# Mutating a minibinder against a Nocardioidaceae ABM domain

How can a helix cover a greasy patch of protein while accommodating the polar groups around it? The target here, an ABM domain-containing protein from Nocardioidaceae, poses that problem with aromatic, aliphatic and acidic side chains lying close together. All structures and binding outcomes below are computed predictions, and none comes from an experiment.

Target sequence: MRVSGDPRAVEAFDAATLQGVADRGKAAGAIRHRFFTNGGEVLVIDEWPDRESFQAFFESETDIANVMAAAGATSPPTIEFWDRMDVSESINWD

Starting binder, 73 residues: SNNLDRKIPVEVGGKVYNETAAELYKRAISTKDPEEKQRLIDALQKLHDEYRALGDTPSAITARLLLVMAEIQ

This is the structural model for those sequences.
């Protein structure tokens, strides 16, 4: 998900609320969840087992809208679904 | 996904809205009439239901997010 908004507003958002959303997402089946920025946009990259589990979670969450409003989002987010590739390459990330 | 250009007519209170989710949202946060705001929010809900029925997951999710964002503003 990509949003035109202030990444500093997301970083400053109530940490307990953000953690609550992430924890509920994990309980709903989320595999990976991470925030990125290019300075003027917020990019969230998730991995979910299927589109339906993501949709059910995302549509039940009102706190995601609170975060997007705090970021000053004035236009709809871009949401894309990509299939995980089975590429054998890896690097250490621990 | 480019889900914002897809218009599906929806009816709320006898009025037909043939607008994108983004257009409905921008009207909902701009109006000073609380009854018009509620009609526009209801139109977003119906648009979400139409996208979901079509299996257009990105459009359905976007319409839901915009609906909730309009409600909190």
């Amino acid at each position: 998900m990509r949003v035109s908004g202030d990444p500093r507003a997301v970083e400053a958002f109530d940490a307990a609320t953000l953690q609550g959303v992430a924890d509920r997402g994990k309980a709903a089946g989320a595999i990976r969840h991470r925030f990125f920025t290019n300075g003027g946009e917020v990019l969230v990259i998730d991995e979910w087992p299927d589109r339906e589990s993501f949709q059910a979670f995302f549509e039940s969450e009102t706190d995601i809208a609170n975060v997007m409003a705090a970021a000053g989002a004035t236009s709809p987010p871009t949401i894309e679904f990509w299939d995980r590739m089975d590429v054998s390459e890896s690097i250490n990330w621990d | 996904s480019n889900n914002l250009d897809r218009k599906i007519p929806v009816e709320v209170g006898g009025k037909v809205y043939n607008e994108t989710a983004a257009e409905l949202y921008k009207r909902a946060i701009s109006t000073k009439d609380p009854e018009e705001k509620q009609r526009l929010i209801d139109a977003l809900q119906k648009l979400h239901d139409e996208y979901r029925a079509l299996g257009d997951t990105p459009s359905a999710i976007t319409a839901r997010l915009l609906l909730v964002m309009a409600e909190i503003q």

The binder's third helix lies across target helical residues, including F54, F58 and A65, and reaches target loop residues P76, P77, I79 and F81. Binder H48, R52 and R64 gather around target E59. Mutations are always in the binder, and each design is compared with the parent sequence, the best found so far.

## Design 1: P58→S + I61→M + V68→L

In helix 3, P58 rests on target F81, I61 sits among target F54, Q55, F58, I79 and F81, and V68 meets target T62 and A65. The design comes out far ahead in the prediction and becomes the parent sequence.

S58 hydrogen-bonds to the backbone of target I79, M61 keeps isoleucine's partners and adds target E59, and L68 retains target T62. Flexible methionine may fit the patch better, though the credit cannot be divided.

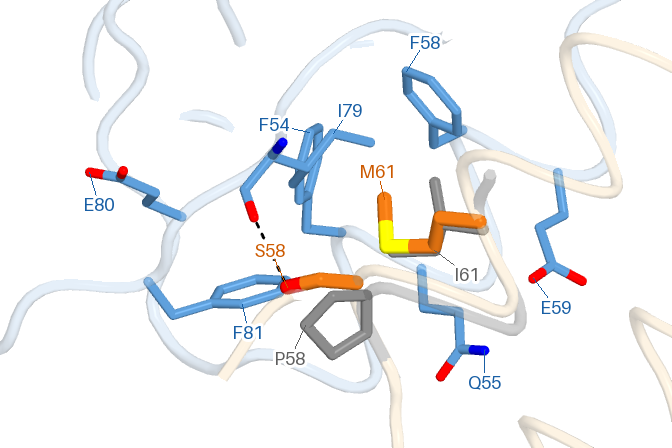
I61→M and P58→S near target F54, F58, I79 and F81, with old side chains gray, new ones orange and target residues blue. In every panel, a dashed line is a polar contact in that particular model; the description keeps to bonds found in a majority of the models.

## Design 2: K26→R + L65→F + L68→K

K26, in helix 1, grazes target T74. L65 nestles against target F58, I64, A65 and P77, and L68 against target T62. These mutations are predicted to be very harmful, so the parent sequence stays.

R26 makes no lasting contact, and F65 adds target M68. K68 hydrogen-bonds to the backbone of target E59 and E61, while binder R64 loses its bond to that E59. The lysine may compete with the arginine, or the ring may be too bulky.

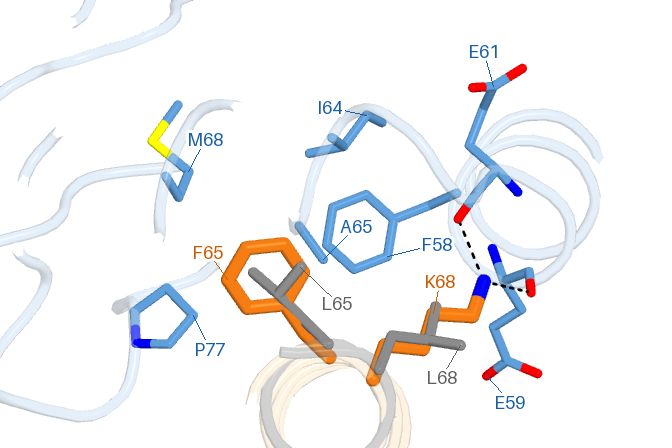
L65→F and L68→K beside target F58, E59, E61 and M68.

## Design 3: Y25→D + T62→I + L65→K

Y25, in helix 1, brushes target A73. T62 lies on target P76 and P77, hydrogen-bonding to the latter's backbone, and L65 covers the patch around target F58. The combination is expected to reduce affinity sharply and is dropped.

No reliable binding arrangement emerges. Burying lysine's charge among nonpolar groups is a plausible cause, but no mutation is isolated.

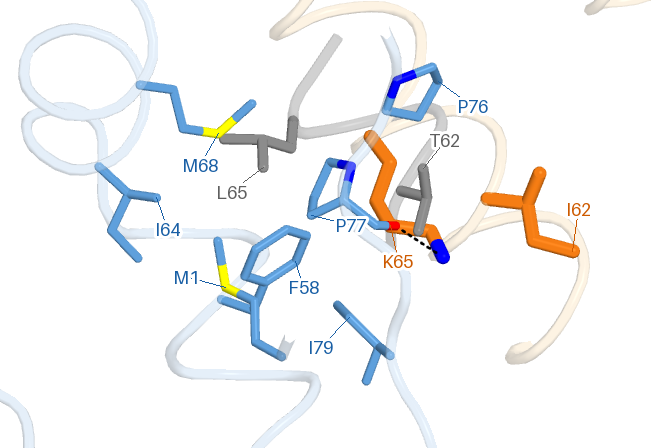
L65→K and T62→I with target F58, I64, P77 and I79.

## Design 4: A22→V + K26→E + S58→A

A22, in helix 1, touches target P76, K26 skims target T74, and S58 bonds to the backbone of target I79. This set is predicted to be advantageous and becomes the parent sequence.

V22 stays on target P76, E26 has no stable partner, and A58 touches target I79 without a hydrogen bond. Binder L65 gains target M68, while binder T62 loses its backbone bond. Better nonpolar fit may outweigh the lost bonds.

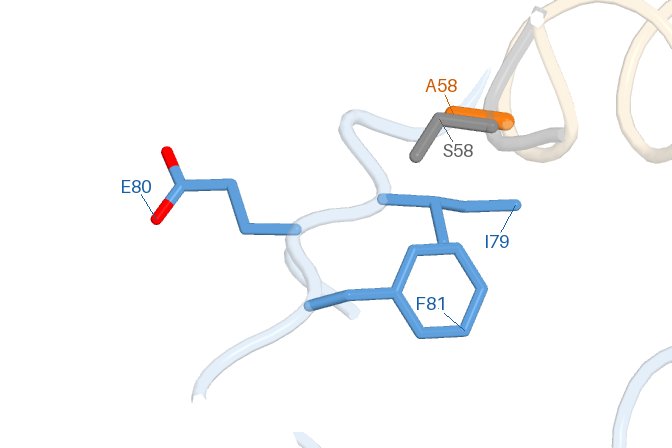
S58→A beside target I79, E80 and F81.

## Design 5: H48→Y + A58→V + L68→R

H48, in helix 2, hydrogen-bonds to target E59, A58 touches target I79, and L68 leans on target T62. The design comes out behind in the prediction and is set aside.

Y48 preserves the hydrogen bond, V58 adds target F81, and R68 bonds to the backbone of target E59. These added contacts do not explain the decline.

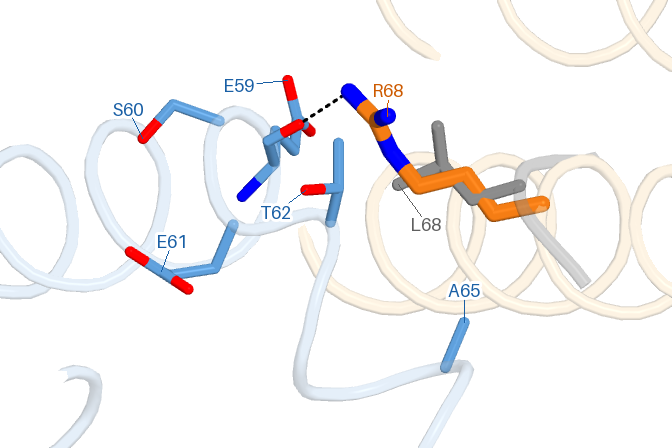
L68→R near target E59, E61 and T62.

## Design 6: L4→I + A58→S + M61→L

L4, in a loop, contacts target P76, A58 meets target I79, and M61 lies amid the target's phenylalanines. The prediction finds these mutations severely damaging, and none is kept.

I4 loses target P76, S58 regains its backbone bond, and L61 keeps all of methionine's partners. The lost loop contact may matter, as may leucine's branching, since touching the same residues need not mean fitting them equally well.

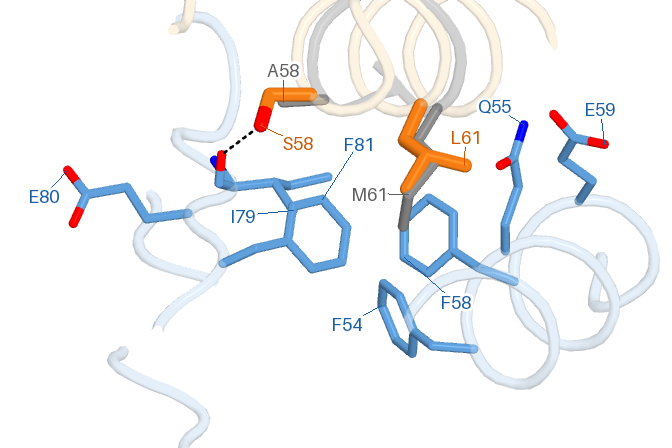
M61→L and A58→S with target F54, F58, I79 and F81.

## Design 7: M61→F + L65→M + I72→V

M61 and L65 flank target F58, while I72, late in helix 3, rests on target N66 and A69. Together the mutations are predicted to be harmful, leaving the parent sequence unchanged.

F61 reaches target M1 and P77 but leaves target Q55, E59 and F81. M65 retains only target I64 and P77, and V72 hardly reaches its partners. The rigid ring may be unsettling the central packing.

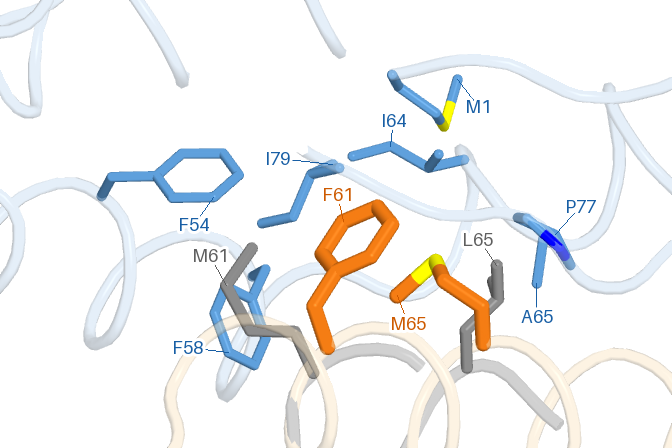
M61→F and L65→M among target M1, F54, F58 and P77.

## Design 8: E36→D + A58→V + L68→R

E36, in helix 2, has no persistent target contact, whereas A58 touches target I79 and L68 target T62. This design is expected to reduce affinity and is discarded.

D36 remains unengaged, and V58 and R68 behave as in design 5. That shared pair is the likely source of both declines, though either member could be responsible.

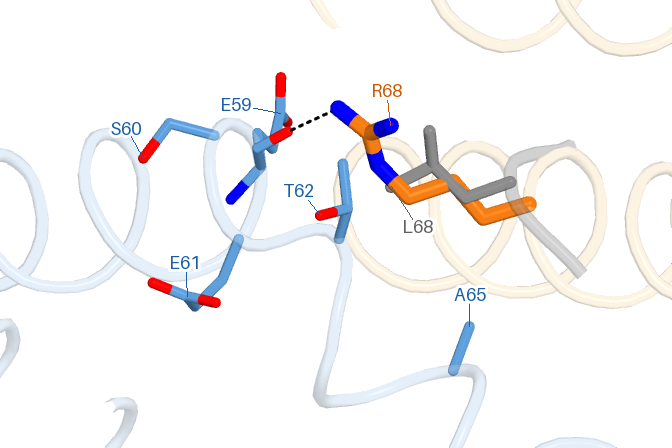
L68→R alongside target E59, T62 and A65.

## Design 9: L40→Y + L65→M + L68→R

L40, in helix 2, lacks a regular target partner. L65 sits between target F58, M68 and P77, and L68 touches target T62. The result falls far behind in the prediction and is not retained.

Y40 stays uninvolved, while M65 and R68 keep their predecessors' partners. The contacts offer little explanation, although R68 has now appeared repeatedly in losing designs.

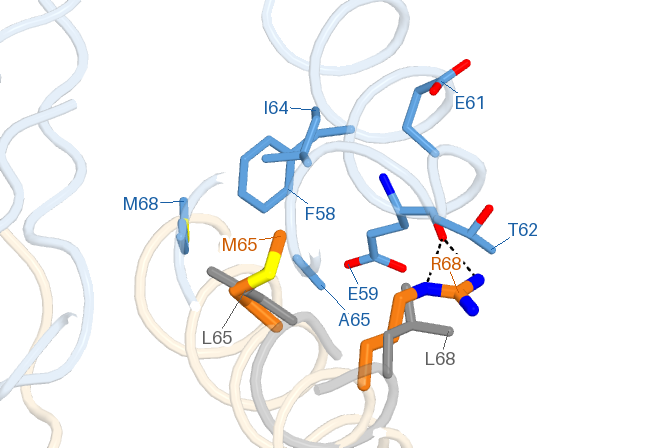
L65→M and L68→R near target F58, T62, I64 and M68.

## Design 10: R64→S

R64, in helix 3, lies against target E59 and hydrogen-bonds to its backbone. This mutation alone is predicted to be highly damaging, so arginine stays.

S64 still touches target E59 but loses the bond, and binder H48 no longer packs against that glutamate. Arginine's reach and positive charge probably both suit this acidic spot.

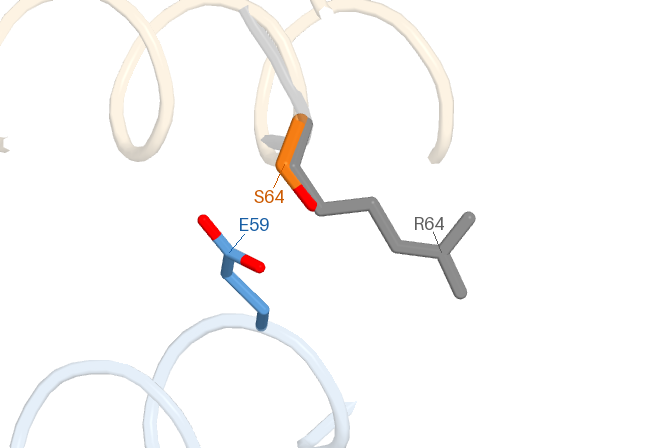
R64→S beside target E59.

## Design 11: T62→I

In the current parent sequence, T62 only brushes target P76, P77 and I79. The mutation is expected to enhance affinity and is carried forward.

I62 settles against target P77 and I79. With threonine's backbone bond already gone, a larger nonpolar side chain apparently serves better. Design 3 contained this same mutation, suggesting that its companions caused that setback.

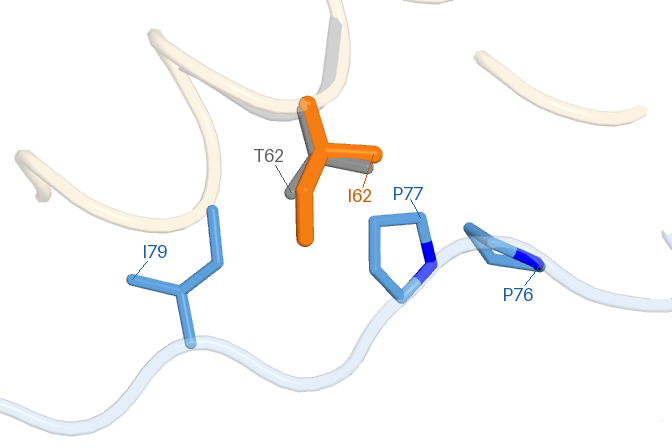
T62→I against target P76, P77 and I79.

## Design 12: M61→K + L68→I + M69→L

M61 occupies the aromatic patch, L68 now touches target A65, and M69, also in helix 3, spans target A65, M68 and A69. The trio is predicted to be extremely harmful and is rejected.

The binder cannot be placed with confidence. Lysine resembles methionine in length, but burying its charge among phenylalanines is probably costly.

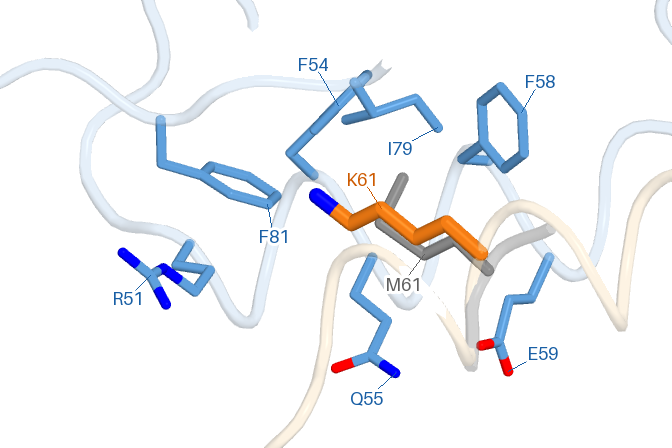
M61→K laid onto the parent sequence's pose, near target F54, F58, I79 and F81.

## Design 13: R64→I + L68→K + I72→E

R64 bonds to the backbone of target E59, L68 meets target A65, and I72 contacts target N66 and A69. The prediction puts this design behind, and the parent sequence stands.

I64 cannot form the bond, K68 shifts to target E61, and E72 only grazes target T62 and N66. The missing arginine is a likely contributor, consistent with design 10.

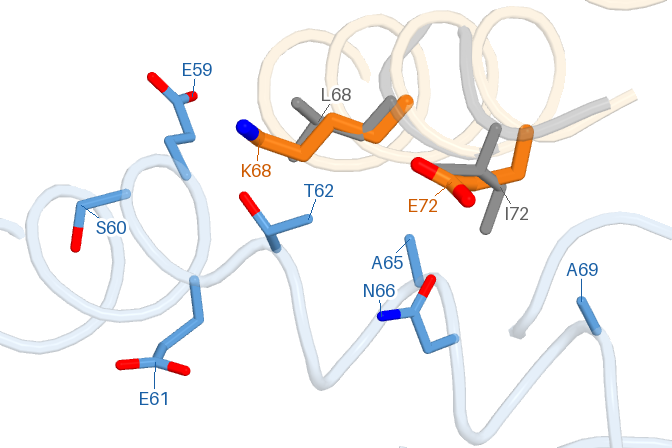
L68→K and I72→E near target E61, T62, N66 and A69.

## Design 14: L65→P

L65 contacts target F58, I64, A65, M68 and P77 from the middle of helix 3. The mutation is expected to reduce affinity drastically, so leucine remains.

No dependable complex is predicted. Proline lacks the backbone NH that a helix needs, so it probably distorts the binding helix while also removing leucine's packing.

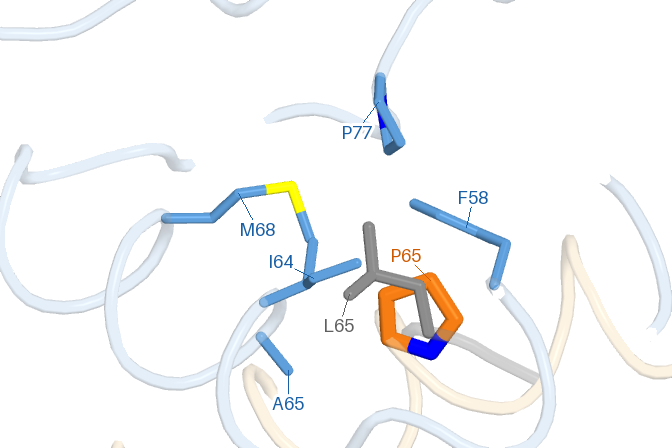
L65→P with target F58, I64, A65, M68 and P77.

## Design 15: R52→H + L68→I + I72→Q

R52, in helix 2, forms a salt bridge with target E59. L68 touches target A65, and I72 target N66 and A69. The set is predicted to be damaging and goes no further.

H52 merely skims target Q55, I68 adds target T62, and Q72 hydrogen-bonds to target N66. These gains may not repay the lost salt bridge.

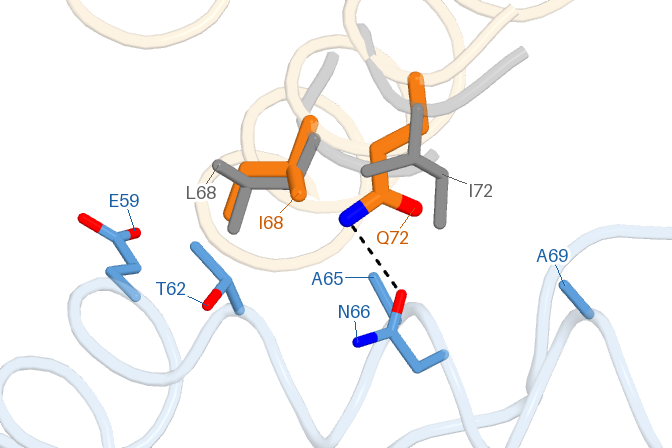
L68→I and I72→Q beside target T62, A65, N66 and A69.

## Design 16: R52→K + M61→D + Q73→A

R52 pairs with target E59, M61 fills the aromatic patch, and terminal Q73 brushes target A69. This design comes out far behind in the prediction and is abandoned.

K52 scarcely reaches the glutamate, and A73 has no lasting contact. D61 hydrogen-bonds to target Q55 but sheds most of methionine's packing and sits near the negative target E59. Repulsion probably compounds the lost contacts.

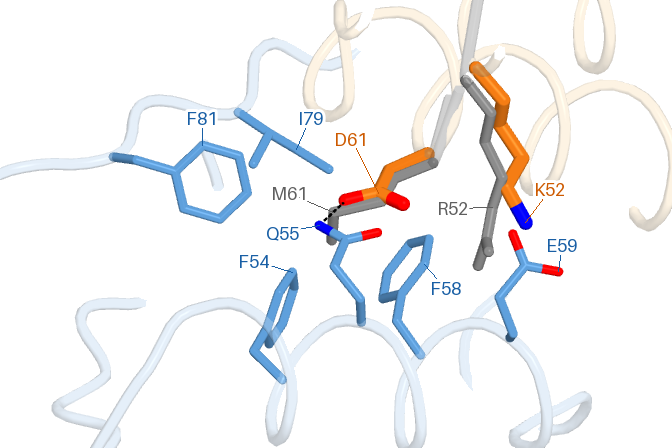
M61→D and R52→K near target Q55, F58 and E59.

## Design 17: I72→V

I72 lies on target N66 and A69. Shortening it is predicted to be harmless, with essentially no change, and the parent sequence keeps isoleucine.

V72 makes only faint contact with either residue. This peripheral packing seems to contribute little, which points to the other mutations in design 7.

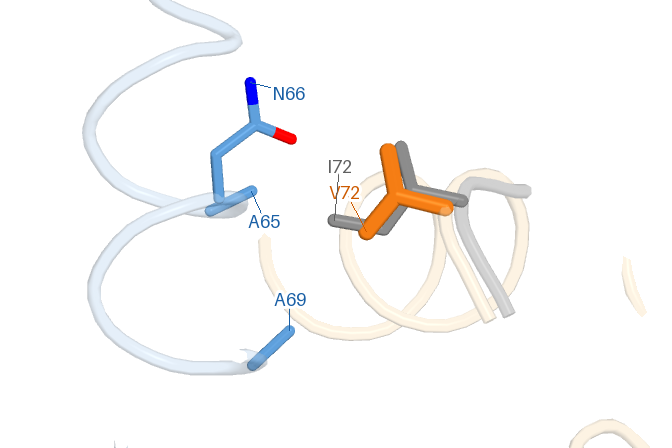
I72→V beside target A65, N66 and A69.

## Design 18: R52→N + M61→V + L68→F

R52 supplies the salt bridge, M61 stretches from target F54 to I79 and F81, and L68 rests on target A65. A large drop in affinity is expected, and the mutations are discarded.

N52 trades the bridge for a hydrogen bond to target Q55, and V61 no longer reaches target I79 or F81. F68 adds target E59 and T62, while binder I72 loses its contacts. Shortening positions 52 and 61 plausibly costs more than the ring provides.

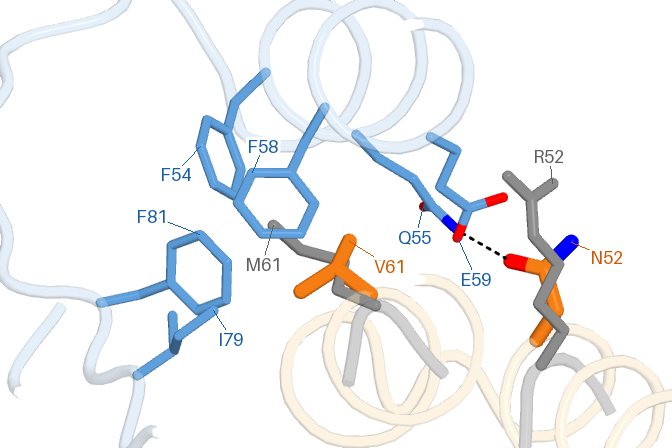
M61→V and R52→N with target Q55, E59, I79 and F81.

## Design 19: N18→K + A58→S + R64→S

N18, in a loop, has no consistent target partner, A58 touches target I79, and R64 bonds to the backbone of target E59. The combination is predicted to be very harmful and is not adopted.

K18 stays unengaged, and S58 only grazes target I79 and F81. S64 loses the backbone bond, and binder H48 lets go of target E59. Given design 10, losing arginine could account for much of this.

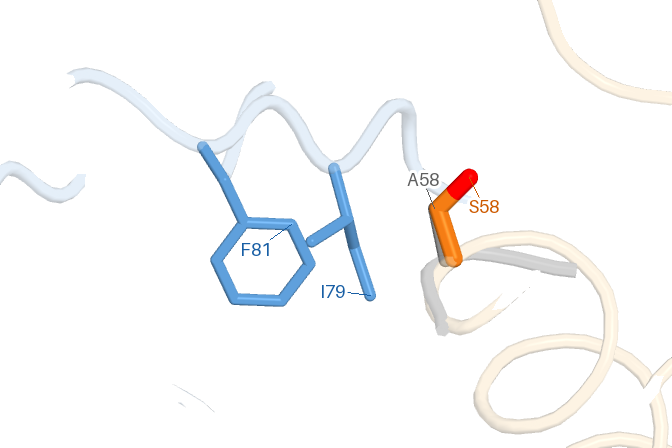
A58→S near target I79 and F81.

## What this target wants from a binder

Design 11 is the best overall, far ahead of the starting binder in the prediction and with a confidently modelled interface. It carries A22→V + K26→E + P58→A + I61→M + T62→I + V68→L.

Final binder: SNNLDRKIPVEVGGKVYNETAVELYERAISTKDPEEKQRLIDALQKLHDEYRALGDTASAMIARLLLLMAEIQ

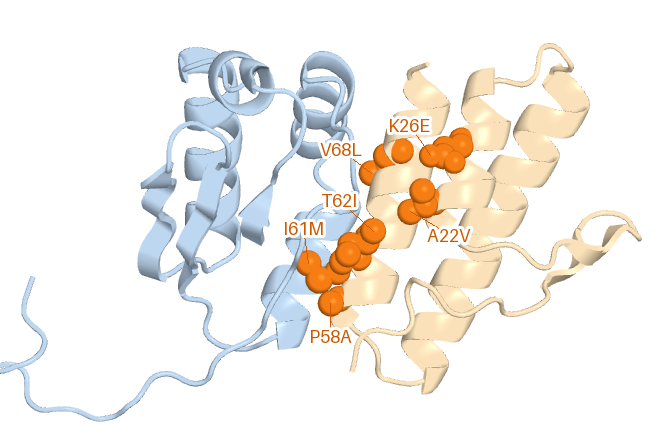
The final complex, with the target pale blue, the binder pale orange and side chains that differ from the start as orange spheres.

The predictions favor a nonpolar face on binder helix 3: flexible M61 among the target's phenylalanines, L65 beside target F58 and M68, and I62 against target P77 and I79. Small A58 and aliphatic L68 accompany this core, with L4 and V22 on target P76, although none of these was tested alone. Binder position 72 accepts isoleucine or valine.

Around target E59, the predictions favor keeping binder R64 for its backbone hydrogen bond, supported by the R52 salt bridge and H48. The evidence is firmest for R64, since the others changed only in combinations.

They disfavor proline at binder position 65 and, judging from combined mutations, charge at 61 or 65 and lysine or arginine at 68. Extra contacts alone do not guarantee better predicted binding: the best design covers the greasy patch with nonpolar side chains and keeps its arginines beside the glutamate.